# Side-chain changes in a nanobody modeled against an epoxide hydrolase family protein

The target was an alphaproteobacterial protein of the limonene-1,2-epoxide hydrolase family, possibly a single domain of it. Its site comprised helical surfaces, neighboring loops and a few strand residues. All structures and outcomes described here were computed rather than measured, and experiments might disagree with them.

Target sequence: MSGNAQDVVIGFCEAWDRSDIDAILGYLAPDVVYQNVPAPVMHGRDEAAQFLVPLLKKASKIEFKLLSIAVSASGDQVLTERLDRLHFATGVVDIPLMGIFVVRNGQISEWRDYADNGPVVAQFVEAKIDLSKLD

Starting nanobody sequence: EVQLVESGGGLVQPGGSLRLSCAASGFTFSNYIMSWVRQAPGKGLEWVSYISQDGDLTNYADSVKGRFTISRDNSKNTLYLQMNSLRAEDTASYYCARNHPYGYVVAVWGQGTLVTVSS

This is the structural model for those sequences.
């Protein structure tokens, strides 16, 4: 099971690297719990998509550069060290972060990302990114 | 209607202090990460600081660390920026900003309040 959970998370990161929106959402369980700590928790794939899809449409490319990966002794929790690089017409946003995923039945049921939020907010401000206005 | 209204700007001498306020209305203030952003004349936007929903987590741009303090009073729907040891390079319009509900992106802006630091 540990290789299965790890393979799911690696596949998830690869789906981001190829900008495959359908694959990205398909890795998420229908009842996924997703959070960019300490922002409010998103409950369910539909709520997660309300954030992720605008981001994917606004960026020309998003990379989940997987730097380190570890699996819990239980085999169902996957910890990642990543550099998430978001390419926009107006600039690049680099987010060094640690994430935890809980995998159940081949899908991600929990996803929490932890980053130094100040520098991240600064980059979005400087690139003038506004997710509230999307086509 | 969501509104953010800044006040407290003005002319101050170098080394002086000002306290900016931002009155929020039209949304549940305590649910949102809030930021201060500034724009010096003829320059781009520069993020200054943010504060978490309950005030427990703050962060600052390197240019203001140790001189500026962000705070909030959720019972009054008000965001604050205490600015001490002001310098000429702090001259800017200061904007109150509401972050996106799910992340780090700034989504809603106030009209700004001008701070001029000059001898």
């Amino acid at each position: 099971m540990s290789g299965n959970a790890q393979d799911v998370v690696i596949g998830f990161c690869e789906a981001w690297d190829r900008s495959d929106i359908d694959a990205i959402l398909g890795y998420l369980a229908p009842d996924v719990v997703y959070q960019n700590v300490p922002a409010p928790v998103m409950h369910g794939r539909d709520e997660a998509a309300q954030f992720l899809v605008p981001l994917l449409k606004k960026a020309s490319k998003i990379e989940f550069k997987l730097l380190s990966i570890a699996v819990s002794a239980s085999g169902d929790q996957v910890l990642t060290e990543r550099l998430d690089r978001l390419h926009f017409a107006t600039g690049v946003v680099d987010i060094p972060l640690m994430g935890i995923f809980v995998v159940r039945n081949g899908q991600i049921s929990e996803w929490r990302d932890y980053a130094d939020n100040g520098p991240v907010v600064a980059q979005f401000v400087e690139a003038k990114i506004d997710l509230s206005k999307l086509d | 209607e969501v509104q953010l209204v800044e006040s407290g700007g003005g002319l101050v001498q170098p080394g002086g202090s000002l306290r900016l306020s931002c009155a929020a209305s039209g949304f549940t203030f305590s649910n949102y990460i809030m930021s201060w952003v500034r724009q010096a004349p003829g320059k781009g936007l520069e993020w200054v600081s943010y504060i978490s929903q309950d005030g427990d987590l703050t962060n600052y741009a390197d240019s203001v660390k140790g001189r500026f303090t962000i705070s909030r009073d959720n019972s009054k729907n008000t965001l604050y920026l205490q600015m001490n040891s002001l310098r000429a390079e702090d001259t800017a319009s200061y904007y109150c900003a509401r972050n996106h509900p799910y992340g780090y992106v700034v989504a809603v802006w106030g009209q700004g309040t001008l701070v001029t630091v000059s001898s």

Numbering is sequential along each chain and follows no antibody scheme. Initially, the binder's CDR1 and CDR2 met the target around Pro38, Ala39 and Asn117, its framework lay against the helix bearing Val121 and Val125, and CDR3 reached from Phe51 to Leu131. Each variant was built on and compared with the best design so far, called the current lead.

## Asparagine 99 to glutamine

Changing asparagine 99 to glutamine was expected to weaken binding. This CDR3 asparagine only grazed target Val121, and the variant could not be placed reliably, so contacts offered no explanation.

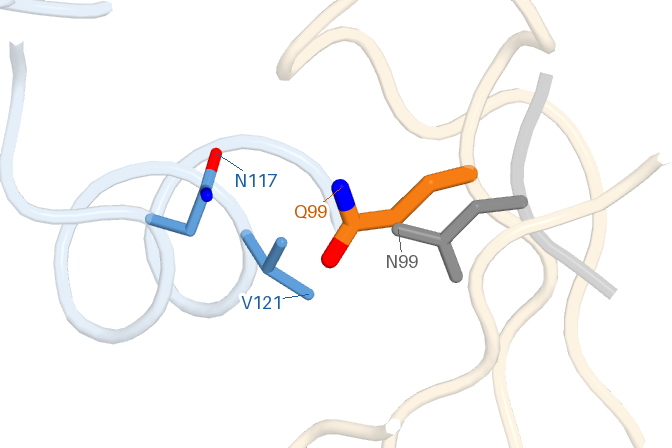
Asparagine 99 to glutamine near Asn117 and Val121, with the old side chain gray, the new one orange and target residues blue. Dashes in these pictures mark polar contacts in a single prediction; the description keeps to bonds found in a majority of the models.

## Tyrosine 102 to glutamine

For tyrosine 102 to glutamine, in CDR3, predicted binding was essentially unaffected. Glutamine still rested against target Met42 and Phe51 but lacked tyrosine's hydrogen bond to Glu47 and its backbone bond to Asn36, suggesting that both were dispensable. The lead kept tyrosine.

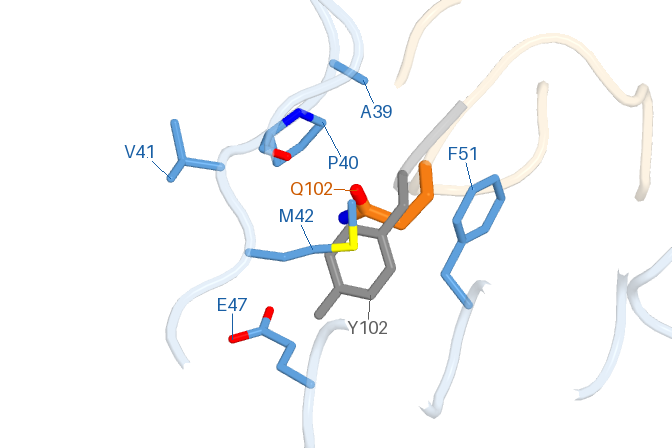
Tyrosine 102 to glutamine beside target Met42, Glu47 and Phe51.

## Tyrosine 104 to serine

Calculations indicated that changing tyrosine 104 to serine disfavored complex formation. This CDR3 tyrosine had lain against target Asn36, Asn117 and Val120 and hydrogen-bonded to Asn117. The variant's placement was uncertain, but serine was probably too small to fill that space.

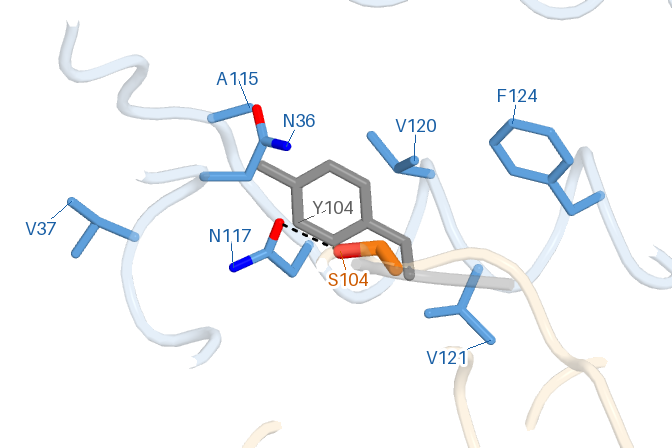
Tyrosine 104 to serine among target Asn36, Asn117 and Val120.

## Tyrosine 104 to tryptophan

When tyrosine 104 to tryptophan was modeled, the complex was stabilized. Tryptophan preserved tyrosine's contacts, including the hydrogen bond, and also reached target Ile95 and Val121, plausibly burying more nonpolar surface. This variant became the current lead.

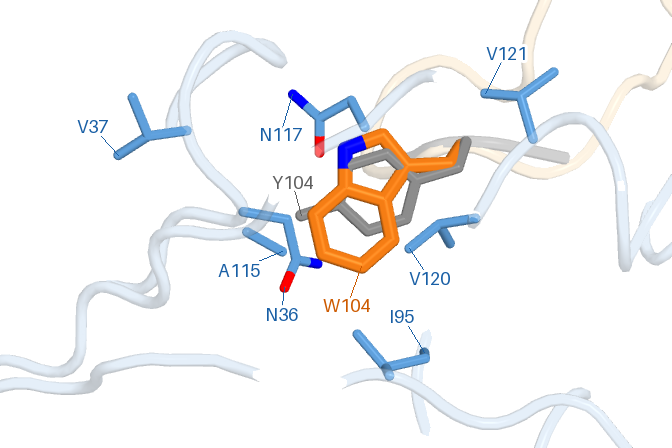
Tyrosine 104 to tryptophan among target Ile95, Asn117, Val120 and Val121.

## Glutamine 53 to isoleucine

The predicted consequence of glutamine 53 to isoleucine was poorer binding. The CDR2 glutamine had hydrogen-bonded to the backbone of target Pro38. Isoleucine, whose side chain cannot do so, found no lasting contact in exchange, which may explain the decline.

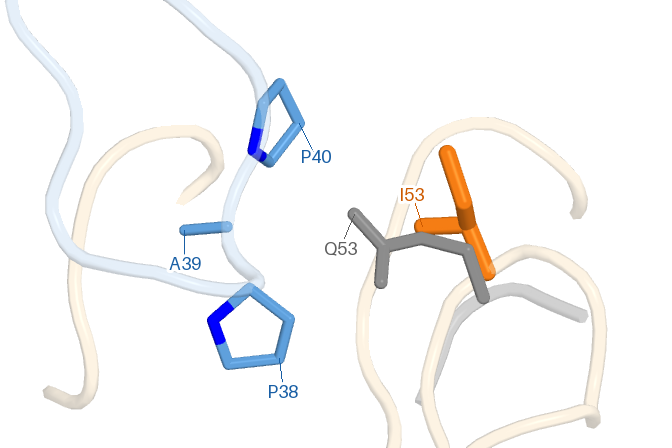
Glutamine 53 to isoleucine near target Pro38, Ala39 and Pro40.

## Tyrosine 102 to methionine

With tyrosine 102 changed to methionine, predicted binding went down. Methionine touched target Met42, Glu47 and Phe51 without tyrosine's hydrogen bonds, and binder His100 left Phe51. Glutamine had shed the same bonds harmlessly, so their loss alone did not account for the result.

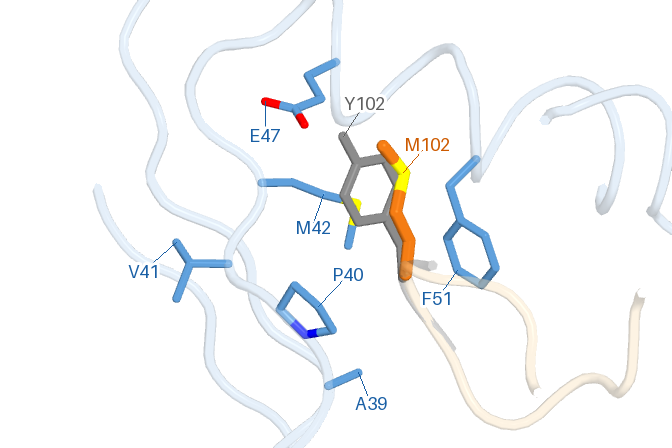
Tyrosine 102 to methionine beside target Met42, Glu47 and Phe51.

## Valine 105 to tyrosine

The valine 105 to tyrosine variant was expected to bind more weakly than the current lead. The ring added target Phe51 to valine's partners, Phe124 and Leu131. However, binder His100 lost Leu131, and Trp104 traded Val121 for hydrogen bonds to the target backbone, so the extra bulk may have displaced its CDR3 neighbors.

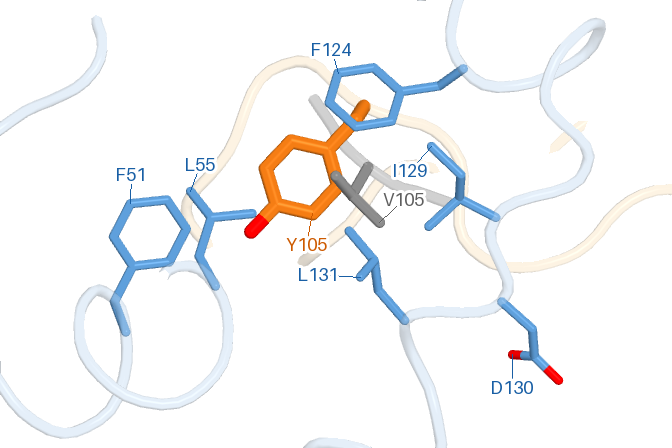
Valine 105 to tyrosine among target Phe51, Phe124 and Leu131.

## Isoleucine 33 to phenylalanine

For isoleucine 33 to phenylalanine, the prediction was greatly improved binding. Contact at this CDR1 position shifted from target Pro38 and Ala39 to Ala39 and Pro40, while binder Tyr50 gained Val121 and Trp104 gained Ala39. Aromatic rings pack well against proline, which may have outweighed losing the binder's Gln53 hydrogen bond. This variant became the current lead.

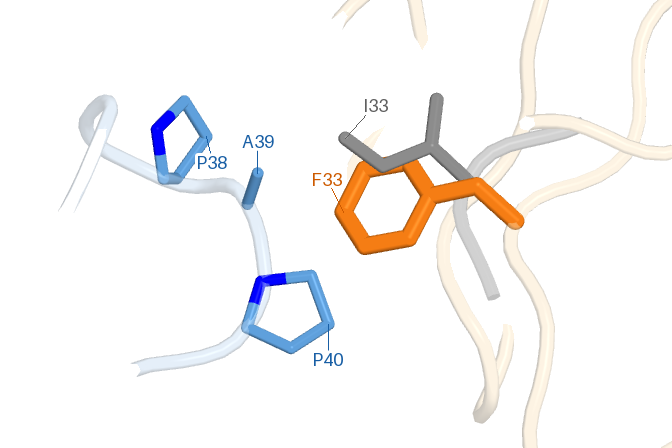
Isoleucine 33 to phenylalanine beside target Pro38, Ala39 and Pro40.

## Glutamine 53 to histidine, histidine 100 to serine, tryptophan 104 to tyrosine and alanine 107 to aspartate

Calculations indicated that these four changes together strongly disfavored complex formation. Ser100 gave up histidine's contacts with target Phe51 and Leu131, and Tyr104 lacked tryptophan's hydrogen bond to Asn117. Positions 53 and 107 made little contact before or after. Weakened CDR3 packing was a plausible cause, although no change was isolated.

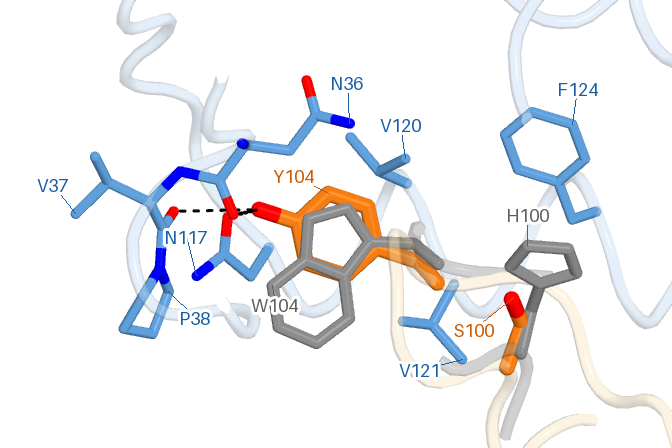
Tryptophan 104 to tyrosine and histidine 100 to serine, with target Asn36, Asn117, Val120 and Val121.

## Phenylalanine 33 to tyrosine, asparagine 59 to methionine, proline 101 to alanine and tyrosine 102 to glutamine

When this combination was modeled, the complex was greatly destabilized. Tyr33 only brushed the loop on which phenylalanine had rested, and binder Trp104 lost target Pro38, Ala39 and its bond to Asn117. Positions 59 and 101 remained peripheral. Gln102 lost the backbone bond to Asn36 but had been tolerated alone, so suspicion fell on the other changes or their interplay.

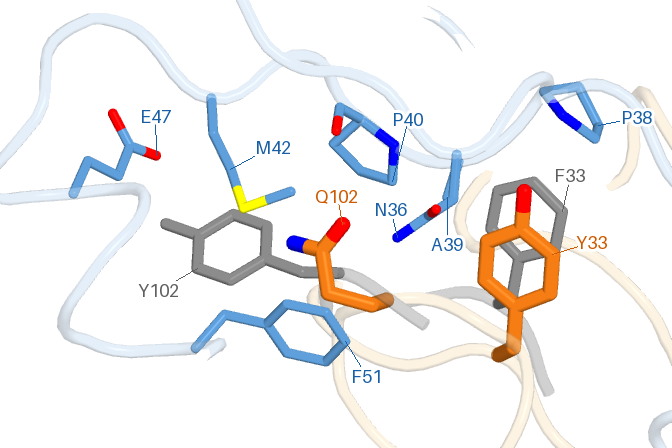
Tyrosine 102 to glutamine and phenylalanine 33 to tyrosine, with target Pro38, Ala39, Met42 and Phe51.

## Leucine 57 to tyrosine

The computed consequence of leucine 57 to tyrosine was weaker binding. Both side chains lay against target Pro38 from CDR2, leaving the decline unexplained by contacts.

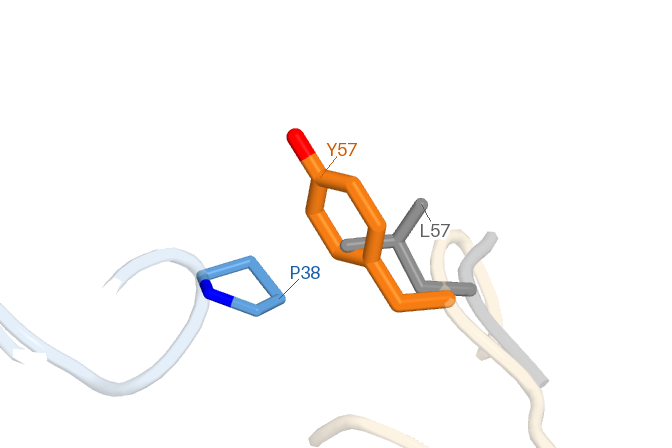
Leucine 57 to tyrosine beside target Pro38.

## Tyrosine 102 to asparagine

With tyrosine 102 changed to asparagine, predicted binding stayed about level. Asparagine kept the backbone bond to target Asn36 and the contacts with Met42 and Phe51, again suggesting that no ring was required. The current lead was retained.

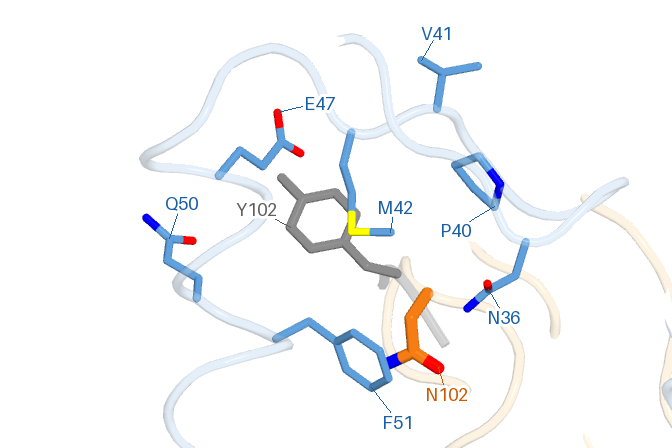
Tyrosine 102 to asparagine beside target Asn36, Met42 and Phe51.

## Leucine 57 to tyrosine, proline 101 to lysine, tyrosine 102 to asparagine and valine 106 to isoleucine

This variant was expected to bind more tightly, and it became the current lead. Where proline had only grazed target Pro40, Lys101 lay against it, hydrogen-bonded to the Val41 backbone and formed a salt bridge with Glu47. Ile106 exchanged valine's contact with Val125 for a backbone-to-backbone bond with Leu131. Tyr57 and Asn102 kept their predecessors' contacts and had not helped individually, making positions 101 and 106 the likelier contributors, though neither was tested alone.

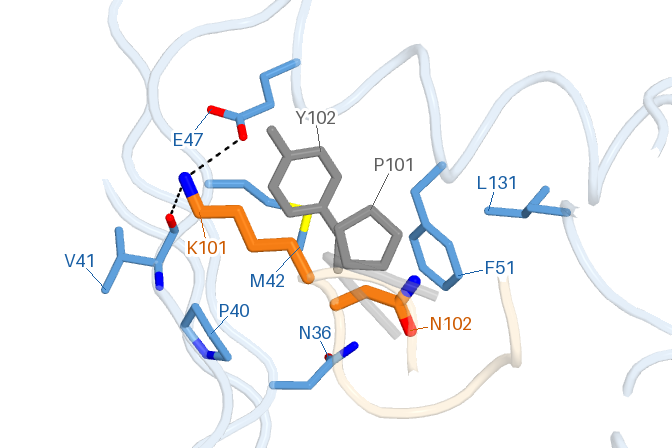
Tyrosine 102 to asparagine and proline 101 to lysine, with target Pro40, Val41, Met42 and Glu47.

## Phenylalanine 33 to histidine, glutamine 53 to aspartate, histidine 100 to serine and tryptophan 104 to tyrosine

For these changes together, the prediction was much poorer binding. His33 and Asp53 largely withdrew from the target's Pro38–Pro40 loop, Ser100 lost Leu131, and Tyr104 lost Ile95 and the Asn117 bond. Binder Lys101 also left Pro40 and Val41, suggesting a general loosening that could not be assigned to one change.

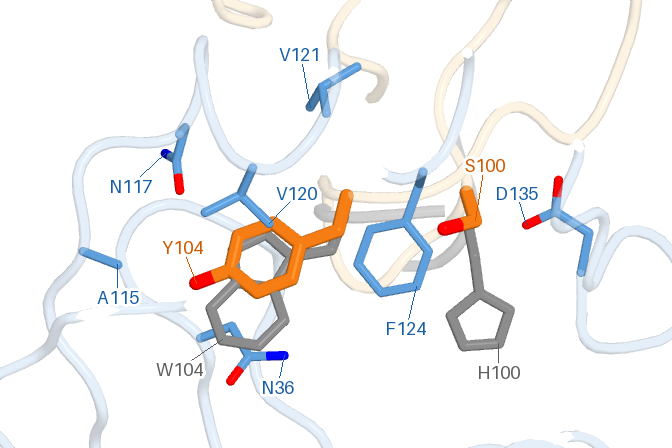
Tryptophan 104 to tyrosine and histidine 100 to serine, with target Asn117, Val120, Phe124 and Asp135.

## Tyrosine 57 to tryptophan, tryptophan 104 to glutamate, valine 105 to tryptophan and isoleucine 106 to valine

Calculations indicated that this set strongly disfavored complex formation. Glu104 lost target Asn36, Ile95, Phe124 and the Asn117 bond, while Val106 lost the backbone bond to Leu131. Trp57 stayed on Pro38, and Trp105 additionally reached Leu55. A charge in largely nonpolar surroundings and crowding at position 105 were both possible causes.

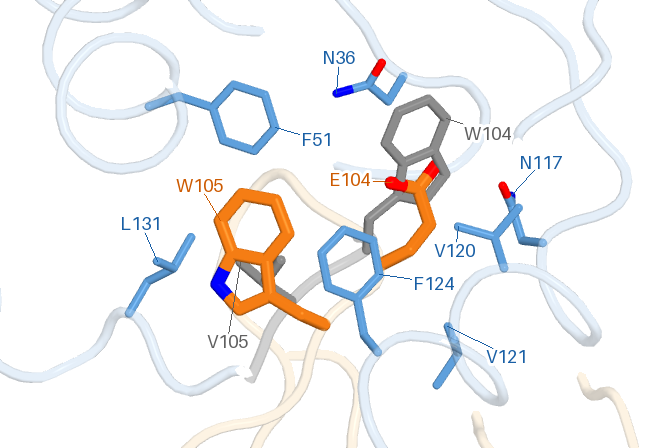
Tryptophan 104 to glutamate and valine 105 to tryptophan, with target Phe51, Asn117, Val120 and Phe124.

## Tryptophan 104 to leucine

When tryptophan 104 to leucine was modeled, the stability of the complex was little affected. Leucine kept target Asn36, Asn117 and Val120 without reaching Ile95 or Phe124 or forming the hydrogen bond. Nonpolar filling therefore seemed more important than aromaticity or that bond. The lead kept tryptophan.

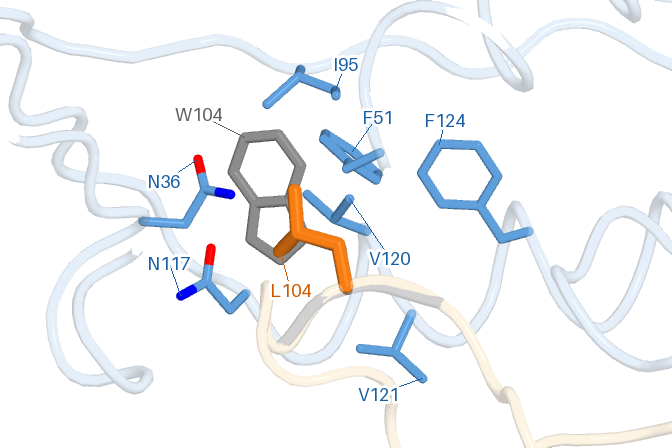
Tryptophan 104 to leucine among target Asn36, Asn117 and Val120.

## Glycine 103 to leucine

Predicted binding held roughly steady after glycine 103 was changed to leucine. Leucine settled against target Ala39, Asn117 and Val121, where the CDR3 glycine had made only glancing contact, but binder Asn102 lost Met42. These effects may have canceled, and glycine was retained.

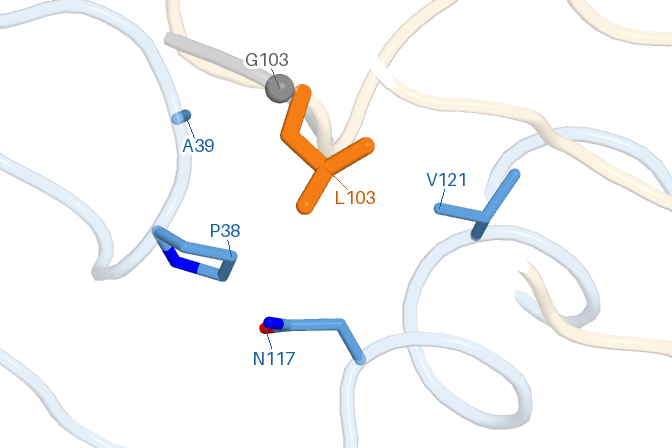
Glycine 103 to leucine beside target Ala39, Asn117 and Val121.

## Asparagine 99 to proline

With asparagine 99 changed to proline, predicted binding fell sharply. Proline lost only a faint contact with target Val121, but binder Phe33 left Ala39 and Pro40, and Trp47 left Val121. Because glutamine had also fared poorly here, asparagine may have helped to shape CDR3.

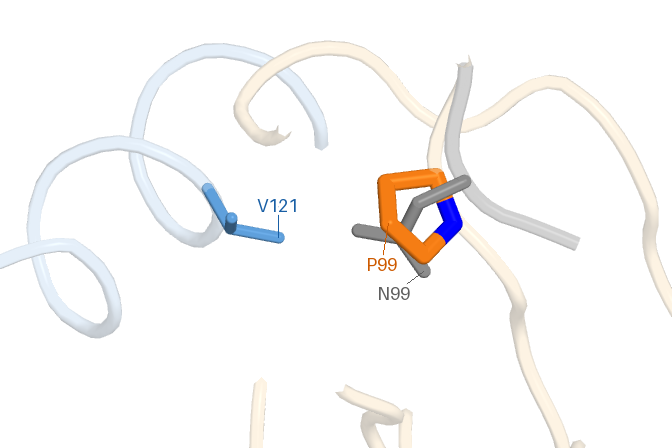
Asparagine 99 to proline near target Val121.

## The resulting design

The best design overall carried Phe33, Tyr57, Lys101, Asn102, Trp104 and Ile106. It was predicted to bind far better than the starting nanobody, with a confidently modeled interface.

Final sequence: EVQLVESGGGLVQPGGSLRLSCAASGFTFSNYFMSWVRQAPGKGLEWVSYISQDGDYTNYADSVKGRFTISRDNSKNTLYLQMNSLRAEDTASYYCARNHKNGWVIAVWGQGTLVTVSS

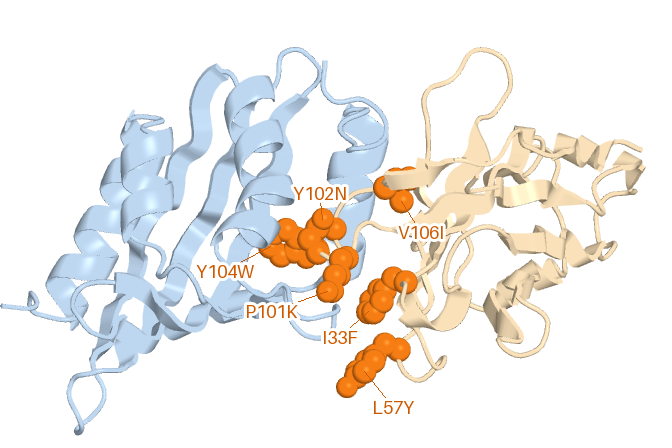
The whole final complex, with the target pale blue, the binder pale orange and side chains differing from the start as orange spheres.

## What the target asked of a binder

The predictions favored phenylalanine at binder position 33, against the target's Pro38–Pro40 loop, and a substantial nonpolar residue, tryptophan or leucine, at position 104 beside Asn117 and Val120. They preferred compact valine to tyrosine at position 105, near Phe124 and Leu131. Lys101 facing Glu47 and Ile106 alongside Leu131 were favored only as part of a combination. Binder Val37, Trp47 and Tyr50, never varied, covered the helix running from Asn117 to Val125.

Position 102 accepted tyrosine, glutamine or asparagine, all with polar side-chain groups, but not methionine. The models argued against replacing Asn99, against isoleucine at 53 or serine at 104, and against tyrosine at 57 on its own. Less directly, they discouraged polar rings at 33, serine at 100 and a charge at 104. Additional contacts did not by themselves improve predicted binding, perhaps because they could cost neighboring residues their own.